The target is a TonB C-terminal domain-containing protein from Alteromonas.

Target sequence: MKYAFLASVFTLLSFNVHAVDVFGAVEITHLSPEKAERIWEREKQVMPRSPKAMAMKSVRGCSVFKFDVTEEGKVKNLELVSSLPEAKHFKPVKKLIKGWDWKVIEGKAKANEQKLVRLDFCMNRESSESVEAQCKAQTQLACE

Starting nanobody, numbered sequentially along the chain: EVQLVESGGGLVQAGGSLRLSCVASGITSPLFYMAWYRQPPGNERDWVATIYRTVTIYADSVKGRFTVSRDNAKNTLYLQMNSLEPEDTATYYCWDRGRKIWGQGTLVTVSS

Folding the sequences together gives this model.
């Protein structure tokens, strides 16, 4: 018998073990001033991504910031005024807001504008479309 | 039905003060997201101030002279107006931003 070769074919079962897909969304709500009263808008209108430090810790919830946009288009007096969960989770959002570039809305004159802005951070395991819808709905809830 | 009723308007001399009230009826939750607007005679409605929870912001023209406050036990929003000027003459409205409801307004006339 010349066939003493046992080829052990280990059939690796392809377990489709995905790392669980996590979908994120960010919503920005301009609480004040209302659209008709605004002087300053963000130069880039796309939604920001969650700050890396917050994404790595799976931070979700909401935060409300009060700040000035000066006549020079600079952010001053930036304050976290409410959040859910606790304020410590949203410290990275200050850097995000300070990094925004501002432009005067067409037809408006440069002036100091005090803003109240809410940011919502949402995550789920369903889909990009689902988490975006979830986050839009979340903006209607209390942020405190 | 939910209603907002403003009161406290009237005639006042320049440099004087008034306190406006906006009383909500038919509500089951607090007045946490409210604003004051005003409409000068013959002009468009202008934003005056916003209150969101405990945070207030003001139009530059009233900052330092006007103060918004709220009493949730009475379902009432207030506008304290100090150092009034003739340019403050307007019909004042409260706006419930959360419910998208306007009050009927109260007239403030500031004479020189």
């Amino acid at each position: 018998m010349k066939y003493a070769f046992l080829a052990s074919v280990f059939t690796l079962l392809s377990f489709n073990v995905h790392a669980v897909d996590v979908f994120g969304a960010v919503e920005i709500t301009h609480l004040s001033p209302e659209k008709a009263e605004r002087i300053w808008e963000r130069e880039k209108q796309v939604m920001p991504r969650s700050p890396k430090a917050m994404a790595m810790k799976s931070v979700r919830g909401c935060s409300v910031f009060k700040f000035d946009v000066t006549e020079e288009g600079k952010v001053k007096n930036l304050e976290l005024v409410s959040s859910l969960p606790e304020a410590k989770h949203f410290k990275p959002v200050k850097k995000l807001i300070k990094g925004w570039d501002w432009k005067v809305i067409e037809g408006k004159a440069k002036a100091n504008e005090q803003k109240l802005v809410r940011l919502d951070f949402c995550m789920n395991r369903e889909s990009s479309e689902s988490v975006e819808a979830q986050c839009k709905a979340q903006t209607q809830l209390a942020c405190e | 039905e939910v209603q907002l009723v403003e009161s406290g308007g009237g005639l006042v001399q320049a440099g004087g003060s008034l306190r406006l009230s906006c009383v909500a009826s038919g509500i089951t939750s607090p007045l946490f997201y409210m604003a004051w607007y005003r409409q000068p005679p013959g002009n468009e409605r202008d934003w005056v101030a916003t209150i969101y929870r405990t945070v207030t912001i003001y139009a530059d023209s009233v900052k330092g002279r006007f103060t918004v406050s709220r009493d949730n036990a009475k379902n009432t929003l207030y506008l304290q107006m100090n150092s009034l000027e003739p340019e403050d003459t307007a019909t004042y409205y409260c706006w419930d931003r959360g419910r998208k409801i306007w009050g009927q307004g109260t007239l403030v006339t500031v004479s020189s």

Every structure and binding outcome described here is computed, not measured.

The first round makes the substitution I57F in the binder's CDR2, where isoleucine lies against target S32, K66, Q114 and L116. The variant comes out ahead in the prediction and becomes the current lead. Phenylalanine exchanges target K66 for K115, and the pose shifts: binder Y37 and W47 reach target E34, while binder T50 and Y52 lose hydrogen bonds. The broader ring may cover these target strands better, although the shift could also contribute.

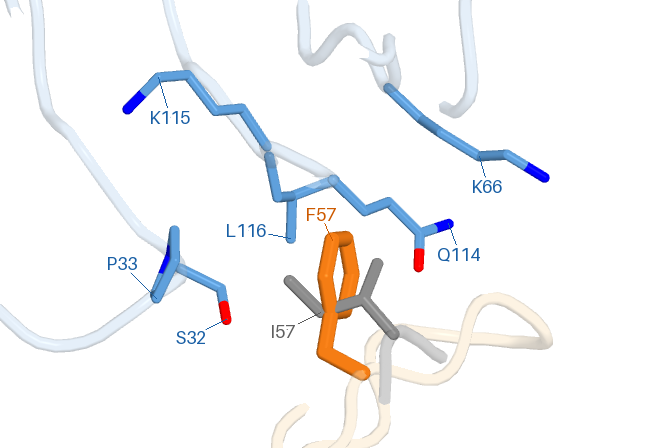
I57F beside target S32, K66 and Q114 to L116, with the old side chain gray, the new one orange and target residues blue. These views use one predicted model apiece and draw its polar contacts as dashes; the text follows the consensus of the predictions, so the two can differ.

Next, T50A shortens a CDR2 threonine that now only grazes target S32. By the model, this design is more likely to bind, and it is carried forward. Alanine makes equally little contact, but binder Y33 gains a hydrogen bond to target S32, and binder R97 meets target L31. The smaller residue perhaps lets its neighbours settle closer.

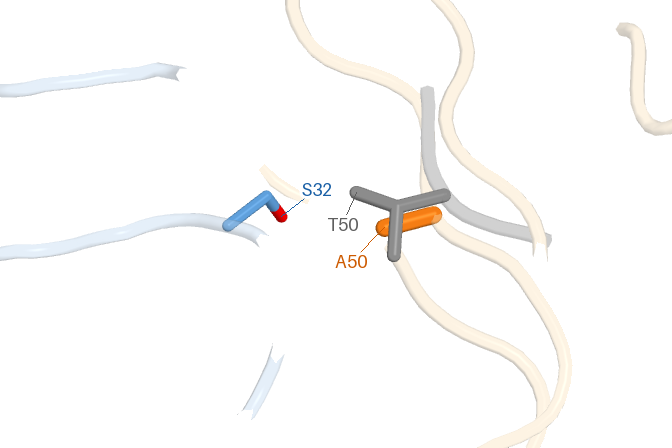
T50A beside target S32.

The third round combines F32N in CDR1 with G98N in CDR3. The phenylalanine rests on target A142, and the glycine brushes target Q140. The pair comes out far ahead in the prediction, joining I57F and T50A in the current lead. Binder N32 hydrogen-bonds to target E144, and binder N98 takes up the contact with A142. Small polar side chains plausibly suit the target's terminal loop, but neither substitution can be credited alone.

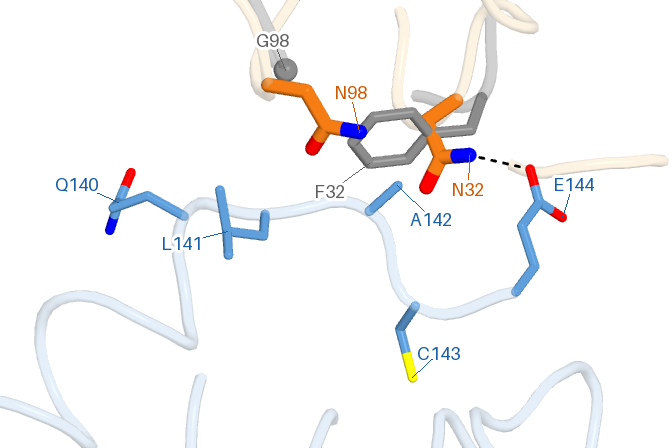
F32N and G98N along target Q140 to E144.

N98I then replaces the new asparagine lying against target A142. The modelled chance of binding falls sharply, so N98 stays. Isoleucine still touches A142, but binder Y33 loses its contacts with target S32 and L116. A branched, nonpolar residue here seems to disturb the fit elsewhere.

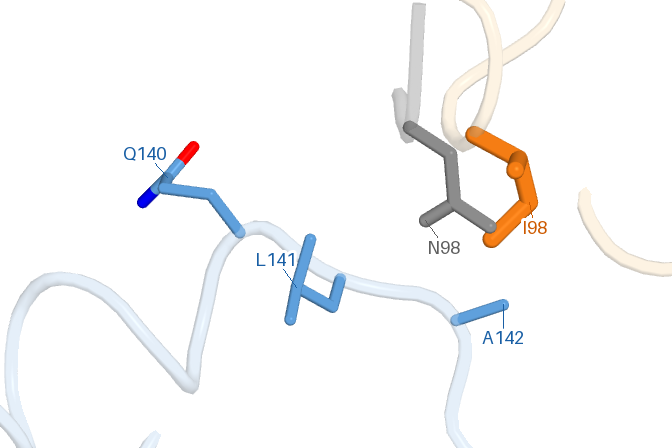
N98I near target Q140, L141 and A142.

R53D reverses the charge of a CDR2 arginine that lies against target V81 and S82, hydrogen-bonds to the V81 backbone and forms a salt bridge with E144. This variant finishes far behind the current lead in the prediction. No reliable pose emerges, but aspartate is probably too short for those contacts and would be expected to repel E144.

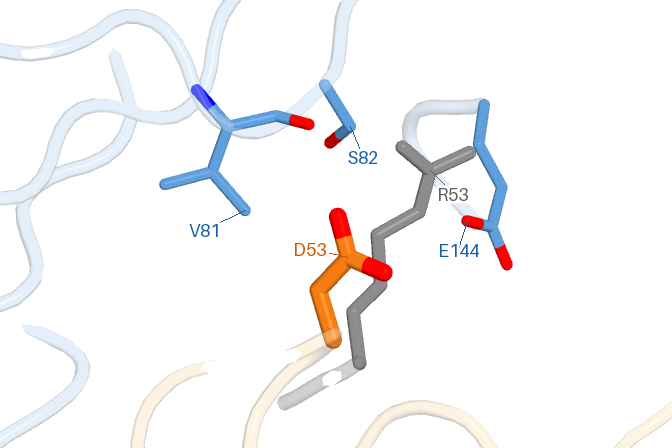
R53D laid onto the earlier pose, near target V81, S82 and E144.

In CDR1, Y33F removes the hydroxyl from a tyrosine that touches target L31 and L116 and hydrogen-bonds to S32 and the L31 backbone. The model rates it less likely to bind, and Y33 is retained. Phenylalanine keeps only the nonpolar contact with target L31, suggesting that the hydroxyl anchors the ring to this strand.

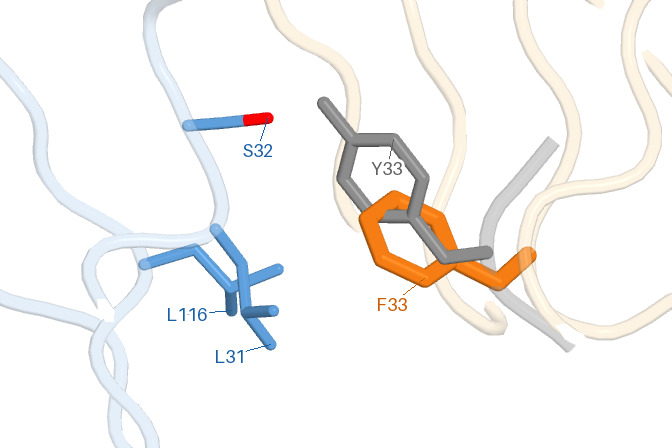
Y33F with target L31, S32 and L116.

The seventh round pairs P30L, at a CDR1 position without consistent target contact, with R53L, at the arginine bridging to target E144. The design comes out behind in the prediction and is set aside. Binder L30 makes no steady contact either, while L53 only skims target V81, S82 and E144. Losing the arginine's interactions is the likelier cause, though the proline's replacement may also matter.

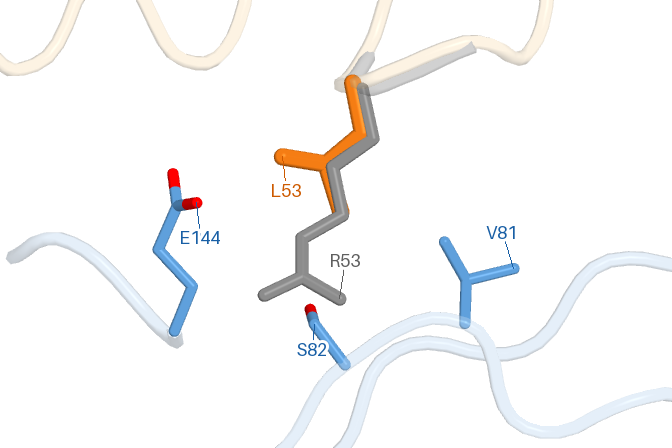
R53L near target V81, S82 and E144.

Y52Q alters a CDR2 tyrosine nestled among target V64, V81, S82 and L116, with hydrogen bonds to S82 and the C143 backbone. By the model, the variant is far less likely to bind, and it cannot be placed with confidence. Glutamine can form hydrogen bonds but presumably cannot cover this largely hydrophobic patch as the ring does.

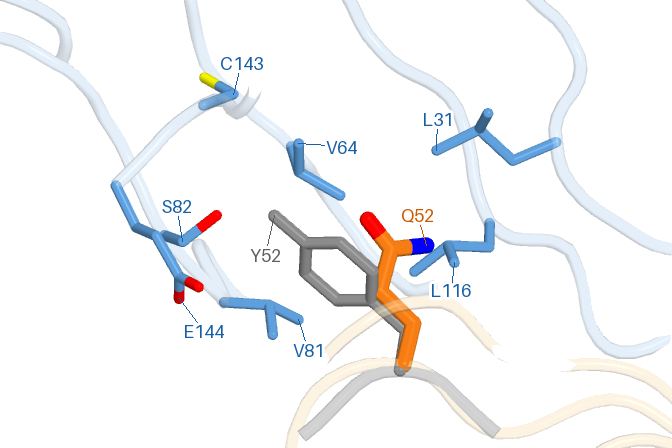
Y52Q laid onto the earlier pose, among target V64, V81, S82, L116 and C143.

R53I puts isoleucine in place of the binder arginine spanning target V81, S82 and E144. It trails the current lead in the prediction. Isoleucine scarcely reaches V81 and S82 and cannot form the salt bridge. The setback is smaller than with aspartate, consistent with a preference for positive over neutral, and neutral over negative.

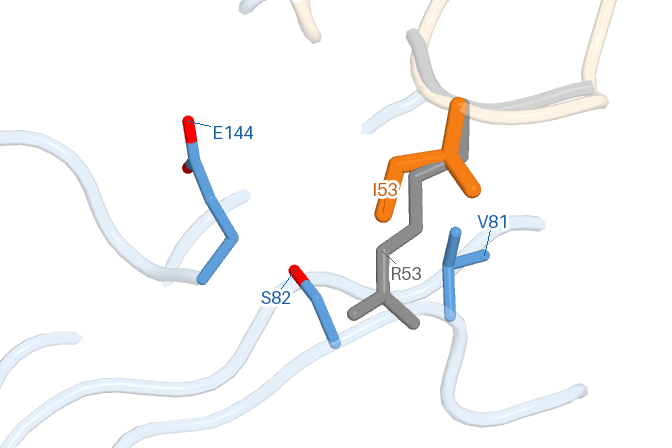
R53I beside target V81, S82 and E144.

In CDR3, R97Y replaces an arginine that touches target L31 and hydrogen-bonds to the T139 backbone, while sitting near the target's similarly charged R118. The prediction puts the variant far behind. Tyrosine finds a hydrogen bond to target E34, but the arginine's contacts disappear, and binder Y33 loses target S32 and L116. Any relief of repulsion apparently fails to offset these losses.

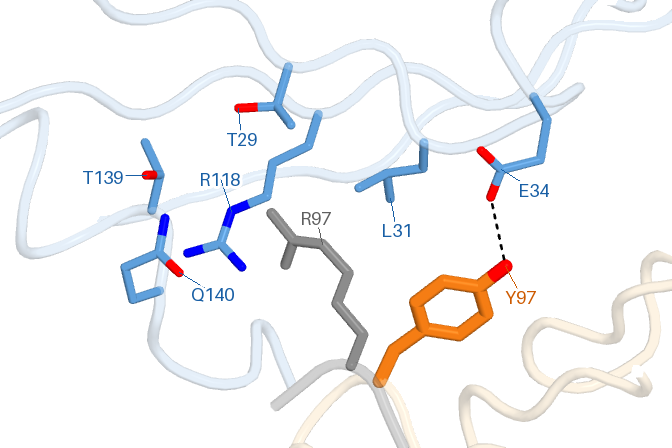
R97Y with target L31, E34, R118 and T139.

With Y52V, a small hydrophobic residue replaces the binder tyrosine covering target V64, V81, S82 and L116. Predicted binding becomes much less likely, and no dependable pose is found. Hydrophobicity alone seems insufficient, since valine lacks both the ring's reach and its hydroxyl.

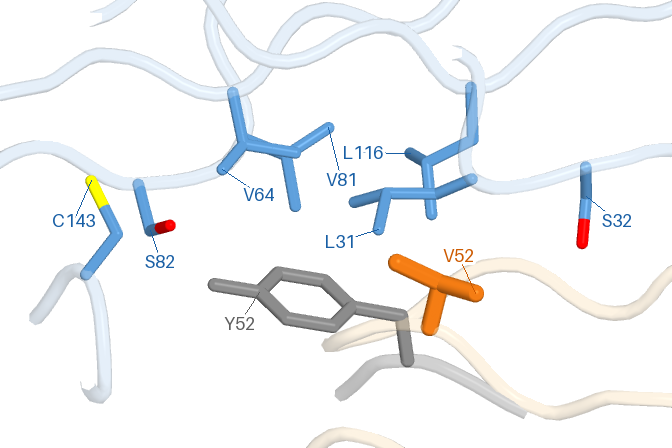
Y52V laid onto the earlier pose, near target V64, V81, S82 and L116.

L31Y changes the binder's own L31, a CDR1 residue in glancing contact with target E144. The variant comes out about level in the prediction, and the current lead stands. Tyrosine lies against target S82 and E144, and binder S29 gains a hydrogen bond to E144, but binder R53 loses its salt bridge and its contact with S82. The gains and losses may simply cancel.

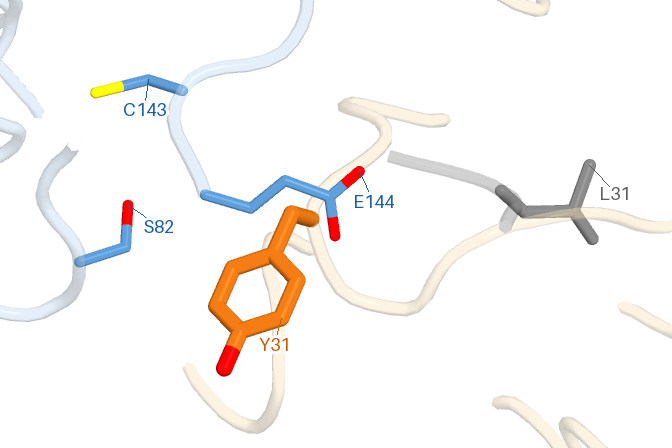
L31Y near target S82, C143 and E144, with the old binder laid onto the new pose.

R97M revisits the CDR3 arginine that contacts target L31 and the T139 backbone. The model finds this design far less likely to bind and gives no trustworthy pose. Methionine is long and flexible, but its side chain cannot donate a hydrogen bond. Together with R97Y, this points to a need for arginine's charged, hydrogen-bonding tip.

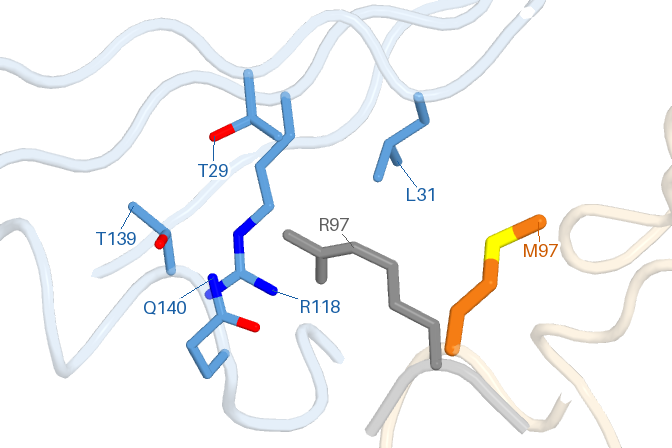
R97M laid onto the earlier pose, near target L31, R118 and T139.

The next round makes Y52A and F57Y together in CDR2, where Y52 covers the patch around target V64 and V81, and F57 rests on target S32 and Q114 to L116. The pair falls far behind in the prediction, without a reliable pose. Removing the ring at position 52 could account for this, so the effect of F57Y remains unknown.

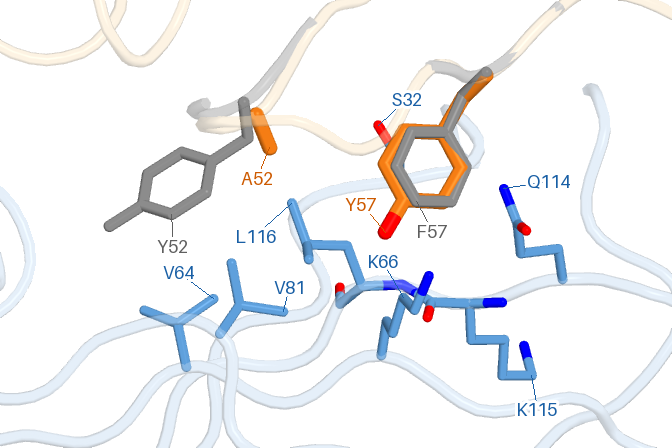
Y52A and F57Y laid onto the earlier pose, near target S32, V64, V81 and Q114 to L116.

Y52I with F57Y changes the same binder residues, both of which touch target L116. This design is also much less likely to bind, by the model, and its placement is uncertain. Isoleucine is bulkier than alanine but probably still a poor match for a site that accommodates a flat ring with a polar tip. Again, F57Y is not isolated.

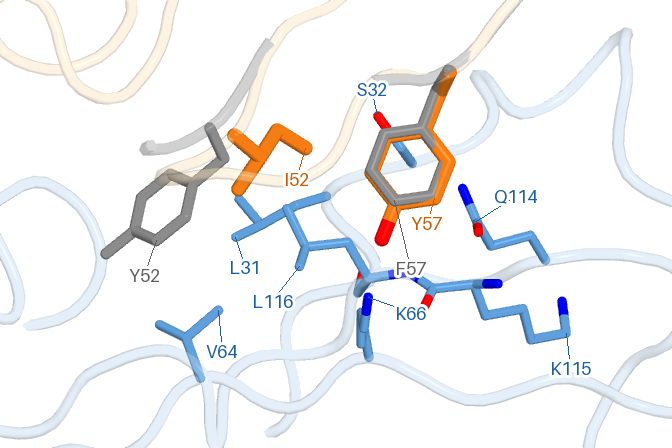
Y52I and F57Y laid onto the earlier pose, near target S32, V64 and Q114 to L116.

Y52H and A59D alter the binder tyrosine bonded to target S82 and C143, and a CDR2 alanine touching target E37. The combination ends far behind in the prediction, with no convincing pose. Histidine may be too short to reproduce the tyrosine's contacts, and aspartate may repel E37; either or both could be responsible.

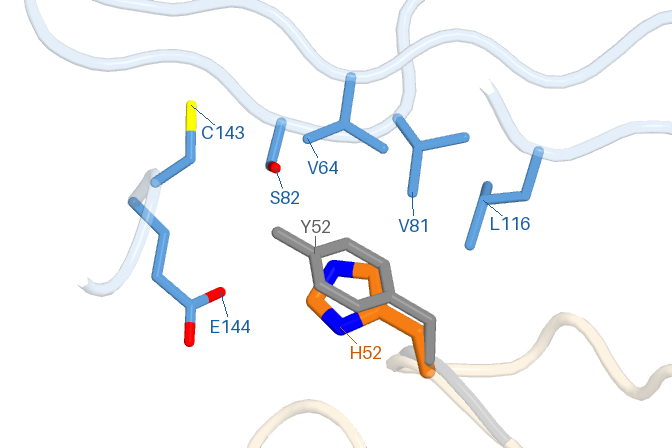
Y52H laid onto the earlier pose, among target V64, V81, S82, L116 and C143.

R53I with A59L replaces the binder arginine paired with target E144 and the alanine beside target E37. By the model, binding is far less likely, and the pose is unresolved. Because R53I alone costs less, leucine seems to add a penalty, perhaps by crowding E37.

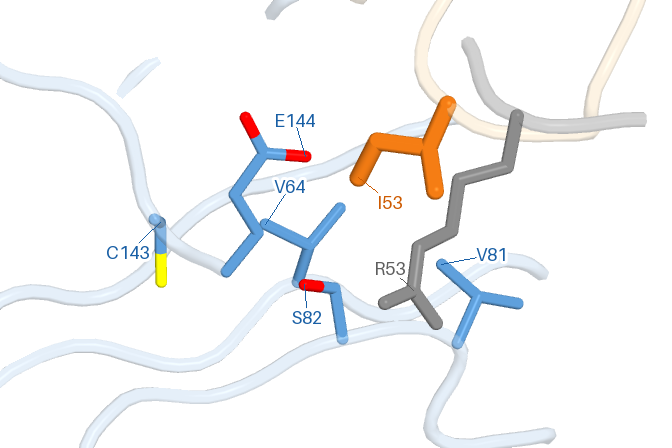
R53I near target V64, V81, S82, C143 and E144.

The best design overall is the lead from the third round, carrying F32N, T50A, I57F and G98N. It comes out far ahead of the starting nanobody in the prediction, and its interface is modelled with confidence.

Final sequence: EVQLVESGGGLVQAGGSLRLSCVASGITSPLNYMAWYRQPPGNERDWVAAIYRTVTFYADSVKGRFTVSRDNAKNTLYLQMNSLEPEDTATYYCWDRNRKIWGQGTLVTVSS

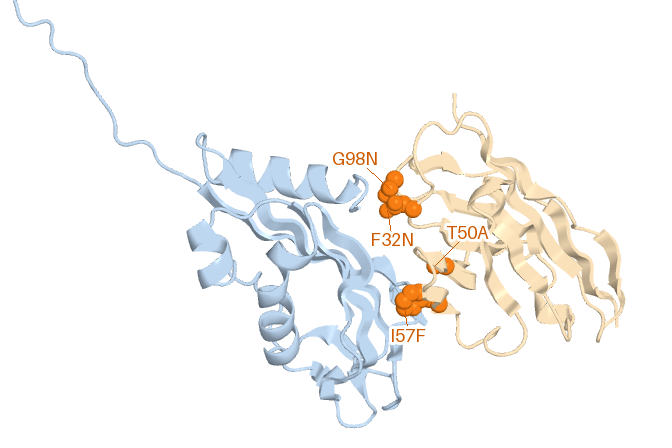
The final complex, with the target pale blue, the binder pale orange and the side chains of F32N, T50A, I57F and G98N as orange spheres.

Against this target, the predictions favor aromatic side chains on the strands and polar ones along the terminal loop. The binder's Y52 covers the patch formed by target V64, V81 and L116, its Y33 hydrogen-bonds to target L31 and S32, and phenylalanine at position 57 suits target Q114 to L116. Arginine is preferred at binder position 53, opposite target E144, and at 97, where it reaches the target's T139 backbone despite the nearby R118. Alanine is favored at binder position 50, as are asparagines at 32 and 98 taken together.

The predictions argue against replacing the binder's Y52, R53 or R97, and particularly against an acid at 53. They also disfavor removing the Y33 hydroxyl, placing isoleucine at 98 and, more tentatively, adding bulk or negative charge at 59.